Designing a nanobody against a probable nicotinate-nucleotide adenylyltransferase

The starting design is a 123-residue nanobody (VHH) that sits against its target mainly through the CDR3 loop, with CDR2 alongside. The target is a probable nicotinate-nucleotide adenylyltransferase from Actinomycetota.

Starting design: EVQLVESGGGVVQPGRSLRLSCAASGFTLDDYIMHWVRQAPGKGLEWIGNIARNGYTVYNPSLKSLVTISRDDSTNTLYLQMNSLRAEDTAIYYCARDATARPFSFEPDLAYWGKGTLVTVSS

Target: MSLRGSRRFMQPRMRGCRREPRSPGSLPSVSERVGIFGGTFDPIHSAHIAAAKAVRNTLELDRVLLIPAGDPWQKSGRVVADAQARLEMARLAVSGMAGLEVSDIEVLSSEPSITADTLEALAEEGRDLFLILGADAVANMPSWRRLDETRELATIVVVEREGESCVPPGDGWSVEHIKMERFDVSSSLIRERLRQGLPIDGLVPAPTAHYIQEHGLYTQPQ

Modelled complex:
């Protein structure tokens, strides 16, 4: 319900009585358009990058923030690489790519990640947020907490990969649809290949592959 | 330690129903999105569906009319009900825990798997 934890320096409470823009040119012509691309990124891979680029280019976003998941669900399970390693791999993967950036906002949080909290922390006047989801994630949206708040904070971008069908988010959501080709890569595939000592060239950006190799990640049985 | 143990597989006649169980230990099922996945002989993995923290379920559209996922939080056990079984439903059935409980995940990341239970639908 309320905002929690160490990130309470934003002023979301004034949103209860929604202020309509009154200045005709103060927001639309200069609004920053920011894509929000969350995931475990364990590790980040070429399909993640392709989706981020496709969305940024198609919707003409100023940037896309990749947001690796943080604590605390990692304490009770096995995300194989720790949050700092996943953060660094993501930063390496997008290094030199215009308009793709990584945010540590969820890695720095001491509380479980909730979509509305992340969006509230990123929200500010003059910024339009675009939450980037695959079809599977959209299908699970009814299970999210604080859906009404999320609906007010962001446009949903549904990325439909070749051969997927998507259940729409429902009435009241602002939605954009992006089609892209299917890539035959997943974090699970990469982890399994590394456990077997198989190459991963082409499945992740080269700097990320070097980091994985240098730190011996994903080589142990689960 | 996180463990997932599937049970309830075996040989079953076509047209019959079968309920599989997945006993979870080391974590609480209702904190995670839990999945059922199967692999027929010589085939790739096929996602069956999931159940989210609040009990909401999502199914593979091609299987939706044949399966129901549920859980019992008091026994920390996940279930897969399968109806009107066909020979093509012969597979090893796995339960898996999604690595991300967070809604932002662009796609599922199934980090923890059980060993599977074999279902054979005899013709």
């Amino acid at each position: 319900m309320s905002l929690r934890g160490s990130r309470r320096f934003m002023q979301p409470r004034m949103r209860g009585c929604r202020r309509e823009p009154r200045s005709p040119g103060s927001l639309p012509s200069v609004s920053e358009r920011v894509g929000i691309f969350g995931g475990t990124f364990d590790p980040i891979h070429s399909a993640h990058i392709a989706a981020a680029k496709a969305v940024r280019n198609t919707l003409e976003l100023d940037r896309v923030l990749l947001i690796p998941a943080g604590d605390p669900w990692q304490k009770s399970g096995r995300v194989v690489a720790d949050a700092q390693a996943r953060l660094e791999m993501a930063r390496l993967a997008v290094s030199g790519m215009a308009g793709l950036e990584v945010s540590d906002i969820e890695v720095l949080s001491s509380e479980p990640s909730i979509t509305a909290d992340t969006l509230e922390a990123l929200a500010e006047e003059g910024r339009d947020l675009f939450l980037i989801l695959g079809a599977d994630a959209v299908a699970n949206m009814p299970s999210w907490r604080r859906l009404d708040e999320t609906r007010e904070l962001a446009t949903i971008v549904v990325v439909e990969r070749e051969g997927e069908s998507c259940v729409p988010p429902g009435d009241g959501w602002s939605v954009e649809h992006i089609k892209m080709e299917r890539f035959d890569v997943s974090s699970s595939l990469i982890r399994e290949r590394l456990r077997q000592g198989l190459p991963i060239d082409g499945l992740v950006p080269a700097p990320t592959a070097h980091y994985i190799q240098e730190h011996g990640l994903y080589t142990q049985p689960q | 330690e996180v463990q997932l143990v599937e049970s309830g597989g075996g040989v079953v006649q076509p047209g019959r129903s079968l309920r599989l169980s997945c006993a979870a230990s080391g974590f609480t099922l209702d904190d995670y999105i839990m999945h059922w996945v199967r692999q027929a002989p010589g085939k790739g993995l096929e996602w069956i569906g999931n159940i989210a923290r609040n009990g909401y379920t999502v199914y593979n559209p091609s299987l939706k009319s044949l399966v129901t996922i549920s859980r019992d939080d008091s026994t920390n056990t996940l279930y897969l009900q399968m109806n009107s079984l066909r020979a093509e439903d012969t597979a090893i059935y796995y339960c898996a825990r999604d690595a991300t409980a967070r809604p932002f995940s662009f796609e599922p990341d199934l980090a923890y798997w059980g060993k599977g239970t074999l279902v054979t639908v005899s013709s």

Numbering runs sequentially along each chain, not by an antibody scheme. In CDR3, binder F104 and F106 lie among largely nonpolar target residues, while E107 and D109 form salt bridges with target R161 and R191. CDR2 rests on the target stretch from A139 to R145. All structures and changes in binding here are computed predictions, not measurements. Each round mutates the template, the best design so far.

1. What does R97->F do in CDR3? It comes out far ahead in the prediction and becomes the template. The arginine only grazes target G77 and R78, whereas the phenylalanine packs against target W73 and R78. An aromatic ring probably suits this tryptophan, and it removes a positive charge near a target arginine.

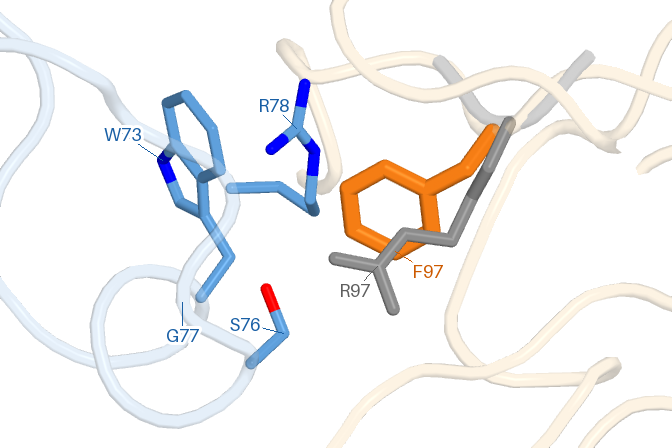
R97->F near target W73 and R78, with the old side chain gray, the new one orange and target residues blue. Dashes in these pictures mark polar contacts in a single prediction; some don't hold up in repeat predictions, and the text doesn't count them.

2. How does R102->L fare in CDR3? It ranks far lower and is set aside. The arginine lies against target S113, while leucine meets target G38, A69 and E106. Binder E107 and D109 lose hydrogen bonds to target H48 and T40, which may outweigh the new packing.

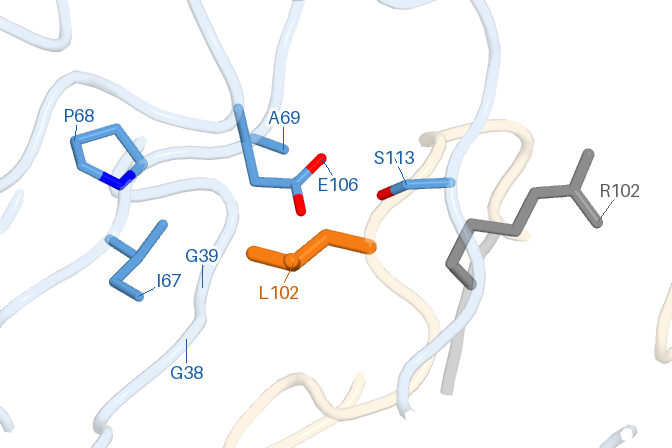
R102->L near target G38, A69, E106 and S113.

3. What about L29->F in CDR1 with Y56->W in CDR2? The predicted effect is positive, and both join the template. Position 29 has no stable target contact either way. W56 keeps the tyrosine's packing against target P142 and S143 and adds a hydrogen bond to the backbone of A139. That makes it the likelier contributor, though neither mutation is tested alone.

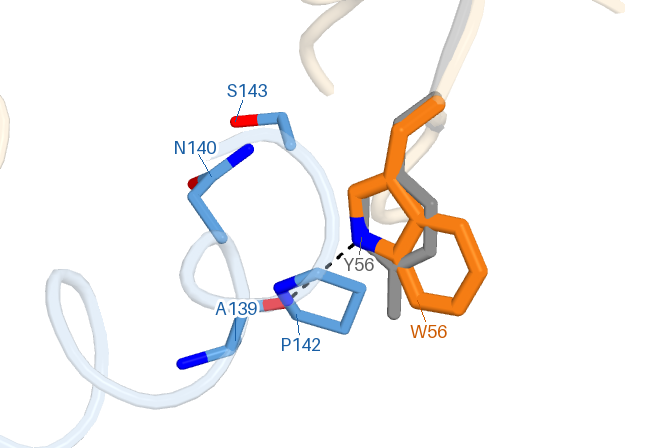
Y56->W near target A139, P142 and S143.

4. What follows from F97->Y and F106->W in CDR3? The pair falls far behind in the prediction and is dropped. Y97 loses the phenylalanine's now light contact with target W73. W106 reaches target H48 but gives up I132 and the backbone hydrogen bond to G134. The larger ring may fit this pocket poorly, although the two effects cannot be separated.

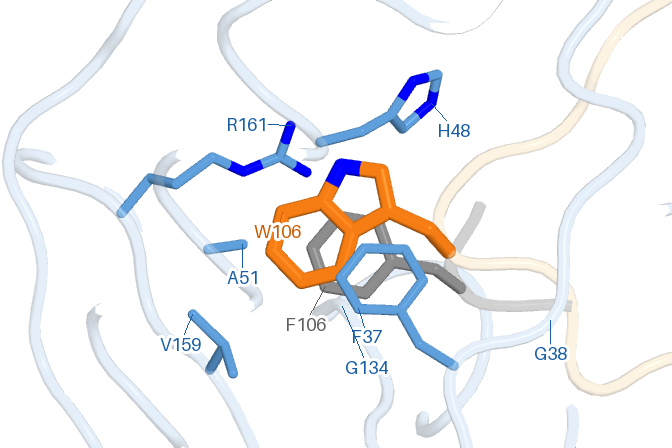
F106->W among target F37, G38, H48 and G134.

5. What happens with the reversal F97->R? It ranks lower, so F97 stays. The arginine brushes target Q74 instead of W73, and binder V2 and A99 also lose their packing on W73. Together with round 1, this suggests that phenylalanine helps gather a nonpolar cluster around that tryptophan.

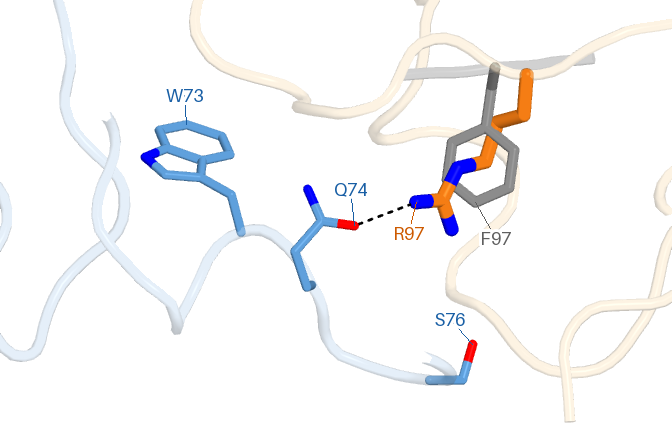
F97->R near target W73, Q74 and S76.

6. How do V58->Y in CDR2 and D109->Y in CDR3 fare together? They are predicted to be very damaging and are not kept. In the template, V58 rests on target A139 and N140, and D109 pairs with target R191, a salt bridge tyrosine cannot form. The mutant cannot be placed reliably on the target, so there are no new contacts to explain the result.

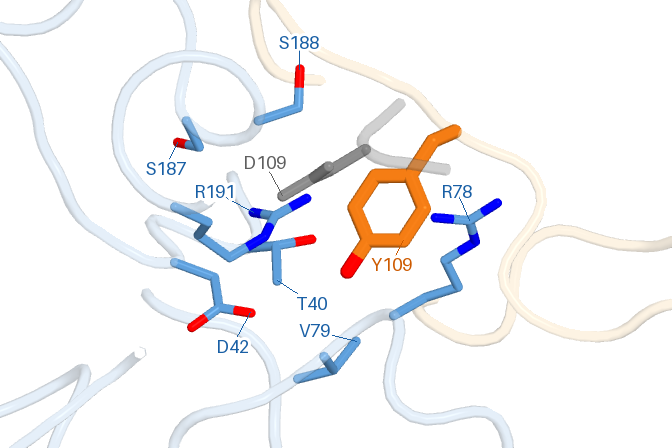
D109->Y near target T40, D42 and R191.

7. What comes of R53->M in CDR2 with F97->I? The design ranks far lower, leaving the template unchanged. Methionine removes a positive charge beside target R145 but makes no lasting contact, while I97 packs against target W73. Binder V2, A99 and T100 lose contacts with target W73, P72 and T40, respectively, perhaps costing more than the charge relief gains.

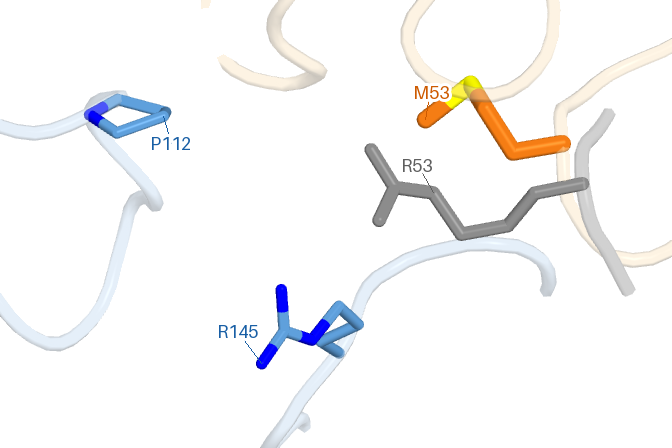
R53->M near target P112 and R145.

8. What if V58->Y is paired with P103->I in CDR3? The predicted effect is strongly negative, and neither is retained. Y58 keeps target A139 but loses N140, and I103 lies on target S113 where proline lay on W144. Either larger side chain may fit its site poorly.

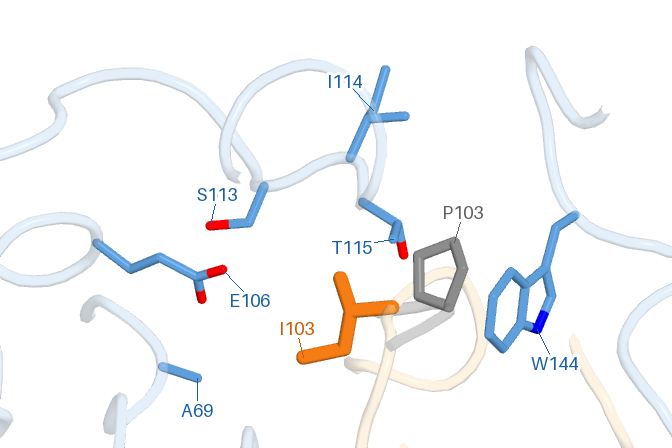
P103->I near target S113, T115 and W144.

9. Where do A99->D and A101->G in CDR3 leave the design? It comes out far behind in the prediction and is discarded. D99 trades packing on target P72 and W73 for a salt bridge with R78, and binder V2 and Y112 also leave W73. Position 101 only skims the target either way. The charge pair seems a poor substitute for nonpolar packing, and glycine may loosen the loop.

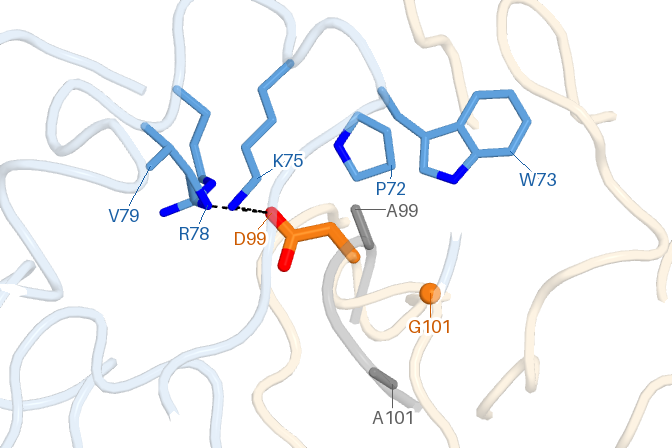
A99->D and A101->G, with target P72, W73 and R78.

10. What is the effect of F104->I with Y112->D in CDR3? It is strongly negative in the prediction, so the template stands. I104 keeps target I36, T118 and L131 but loses the ring's contacts with G38 and E106. D112 forms a salt bridge with target R78, giving up the tyrosine's contacts with W73 and V79. Again, a new charge pair apparently fails to repay lost packing.

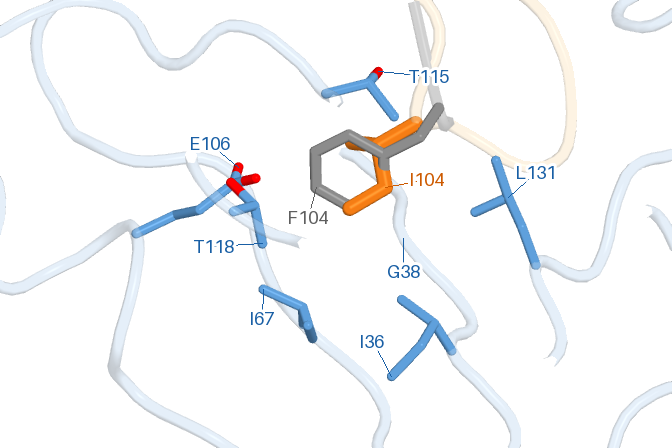
F104->I among target I36, G38, E106, T118 and L131.

11. How does R102->L fare alongside P103->E? The pair is predicted to be advantageous and enters the template. L102 gives up a salt bridge with target E106 and a hydrogen bond to the I67 backbone, and packs against G38, G39, A69 and E106. E103 stays on target W144 and adds hydrogen bonds to T115 and the backbones of T115 and R145. Since leucine alone ranks far lower on an earlier template, these bonds plausibly make the difference, though glutamate is never tested alone.

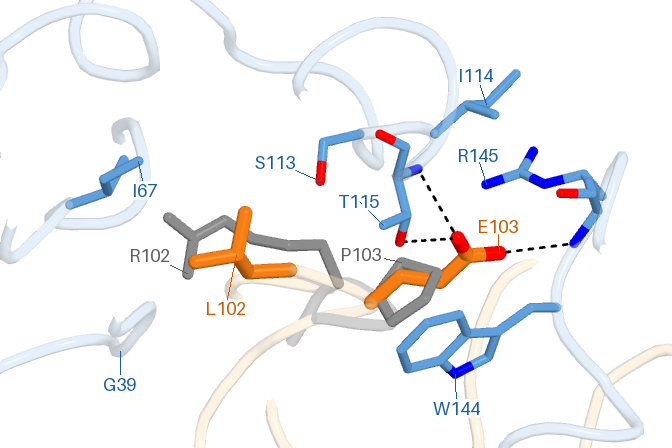
R102->L and P103->E near target G39, T115, W144 and R145.

12. What do S105->L and L110->D do in CDR3? They rank far lower and are left out. In the template, S105 lightly touches target G38 to T40, L133 and A137, and L110 grazes target R191. Leucine might crowd the serine's site, but the mutant has no dependable modelled position, so the cause remains open.

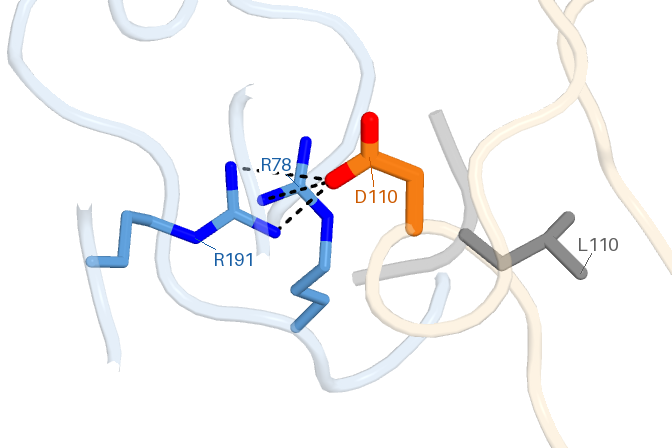
L110->D near target R78 and R191.

13. What about F106->H alone? It is predicted to be highly damaging, and F106 remains. Histidine keeps the backbone hydrogen bond with target G38 but loses the one with G134, along with packing on F37, A51, I132, L133, V159 and R161. The binder also shifts on the target. A polar ring appears ill suited to this largely hydrophobic pocket.

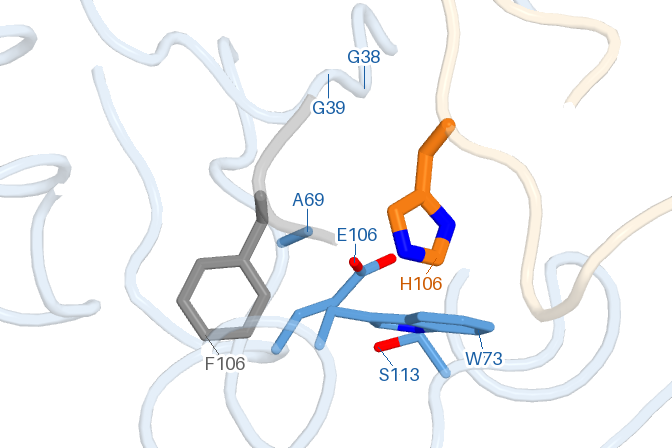
F106->H, with the old binder laid onto the new pose, near target G38, G39, A69 and W73.

14. How does D98->W in CDR3 compare? It comes out behind in the prediction and is not adopted. Aspartate just reaches target T40, while tryptophan finds no stable partner. Neighbouring binder A99, T100 and A101 lose contacts with target P72, T40 and P112, suggesting that the bulk disturbs the loop.

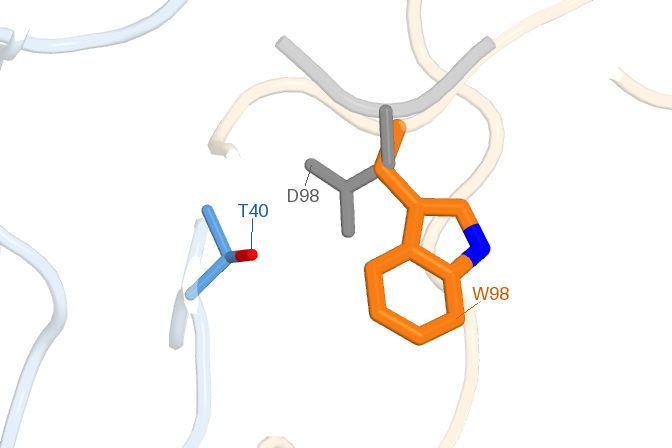
D98->W near target T40.

15. What results from S105->G with L110->P? The predicted effect is negative, so both are dropped. G105 touches the target lightly, much as serine does, and P110 gains a backbone hydrogen bond to target R191. Binder A99 loses target P72, but with other contacts gained, the interface changes do not clearly explain the result.

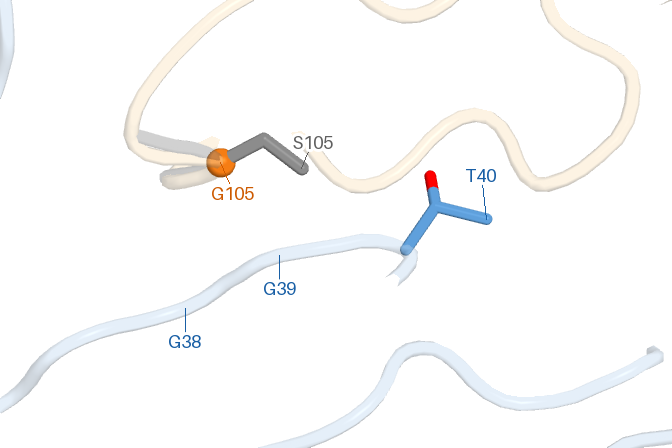
S105->G near target G38, G39 and T40.

16. How does F27->L in CDR1 fare with F106->L? The pair ranks lower and is not carried forward. L27 loses the ring's packing on target W73. L106 retains only target F37 and V159, without the backbone hydrogen bonds to G38 and G134. Leucine probably underfills the pocket, although either mutation could contribute.

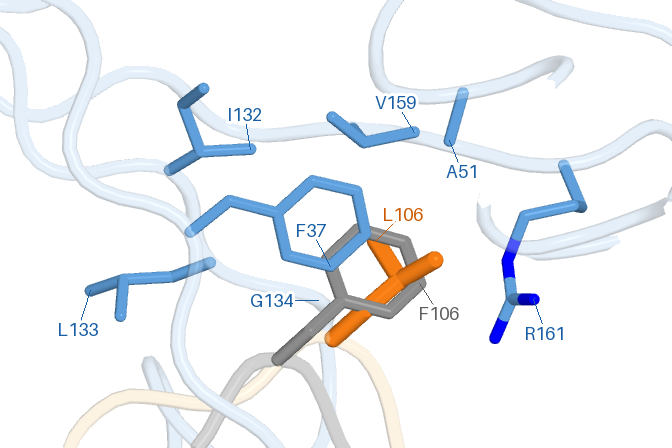
F106->L among target F37, A51, G134 and V159.

The best design overall is the template from round 11, carrying L29->F, Y56->W, R97->F, R102->L and P103->E. It ranks far higher than the start, and its interface is predicted with confidence.

Final design: EVQLVESGGGVVQPGRSLRLSCAASGFTFDDYIMHWVRQAPGKGLEWIGNIARNGWTVYNPSLKSLVTISRDDSTNTLYLQMNSLRAEDTAIYYCAFDATALEFSFEPDLAYWGKGTLVTVSS

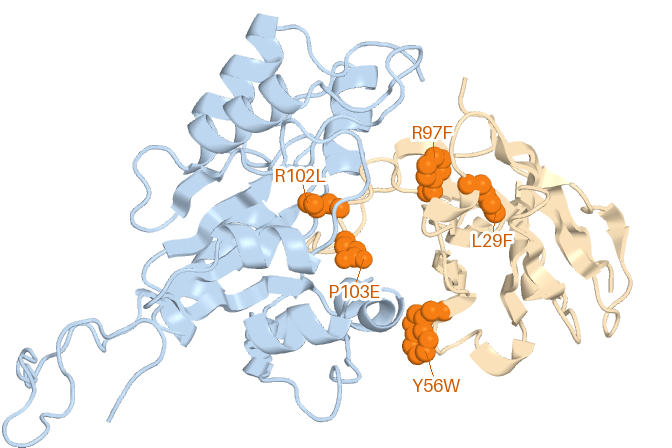
The whole final complex, with the target pale blue, the binder pale orange and side chains that differ from the start as orange spheres.

Against this target, the predictions favor a CDR3 anchored by phenylalanines. Binder F106 fills the pocket lined by target F37, A51 and V159 while its backbone bonds to G38 and G134. Binder F104 covers target I36, T118 and L131, and binder F97 joins V2, F27, Y32 and A99 around target W73. Single mutations support F97 and F106, whereas the case for F104 rests on its contacts and a paired change.

Around these anchors, the predictions favor binder L102 together with a hydrogen-bonding E103 facing target T115 and R145, and W56, introduced with F29, against target A139, P142 and S143. Acidic binder E107 and D109 keep their salt bridges to target R161 and R191. The predictions disfavor designs that resize the phenylalanine anchors or make them polar, add bulk at binder positions 58, 98 or 105, introduce L102 without E103, or trade packing on target W73 for a salt bridge to R78.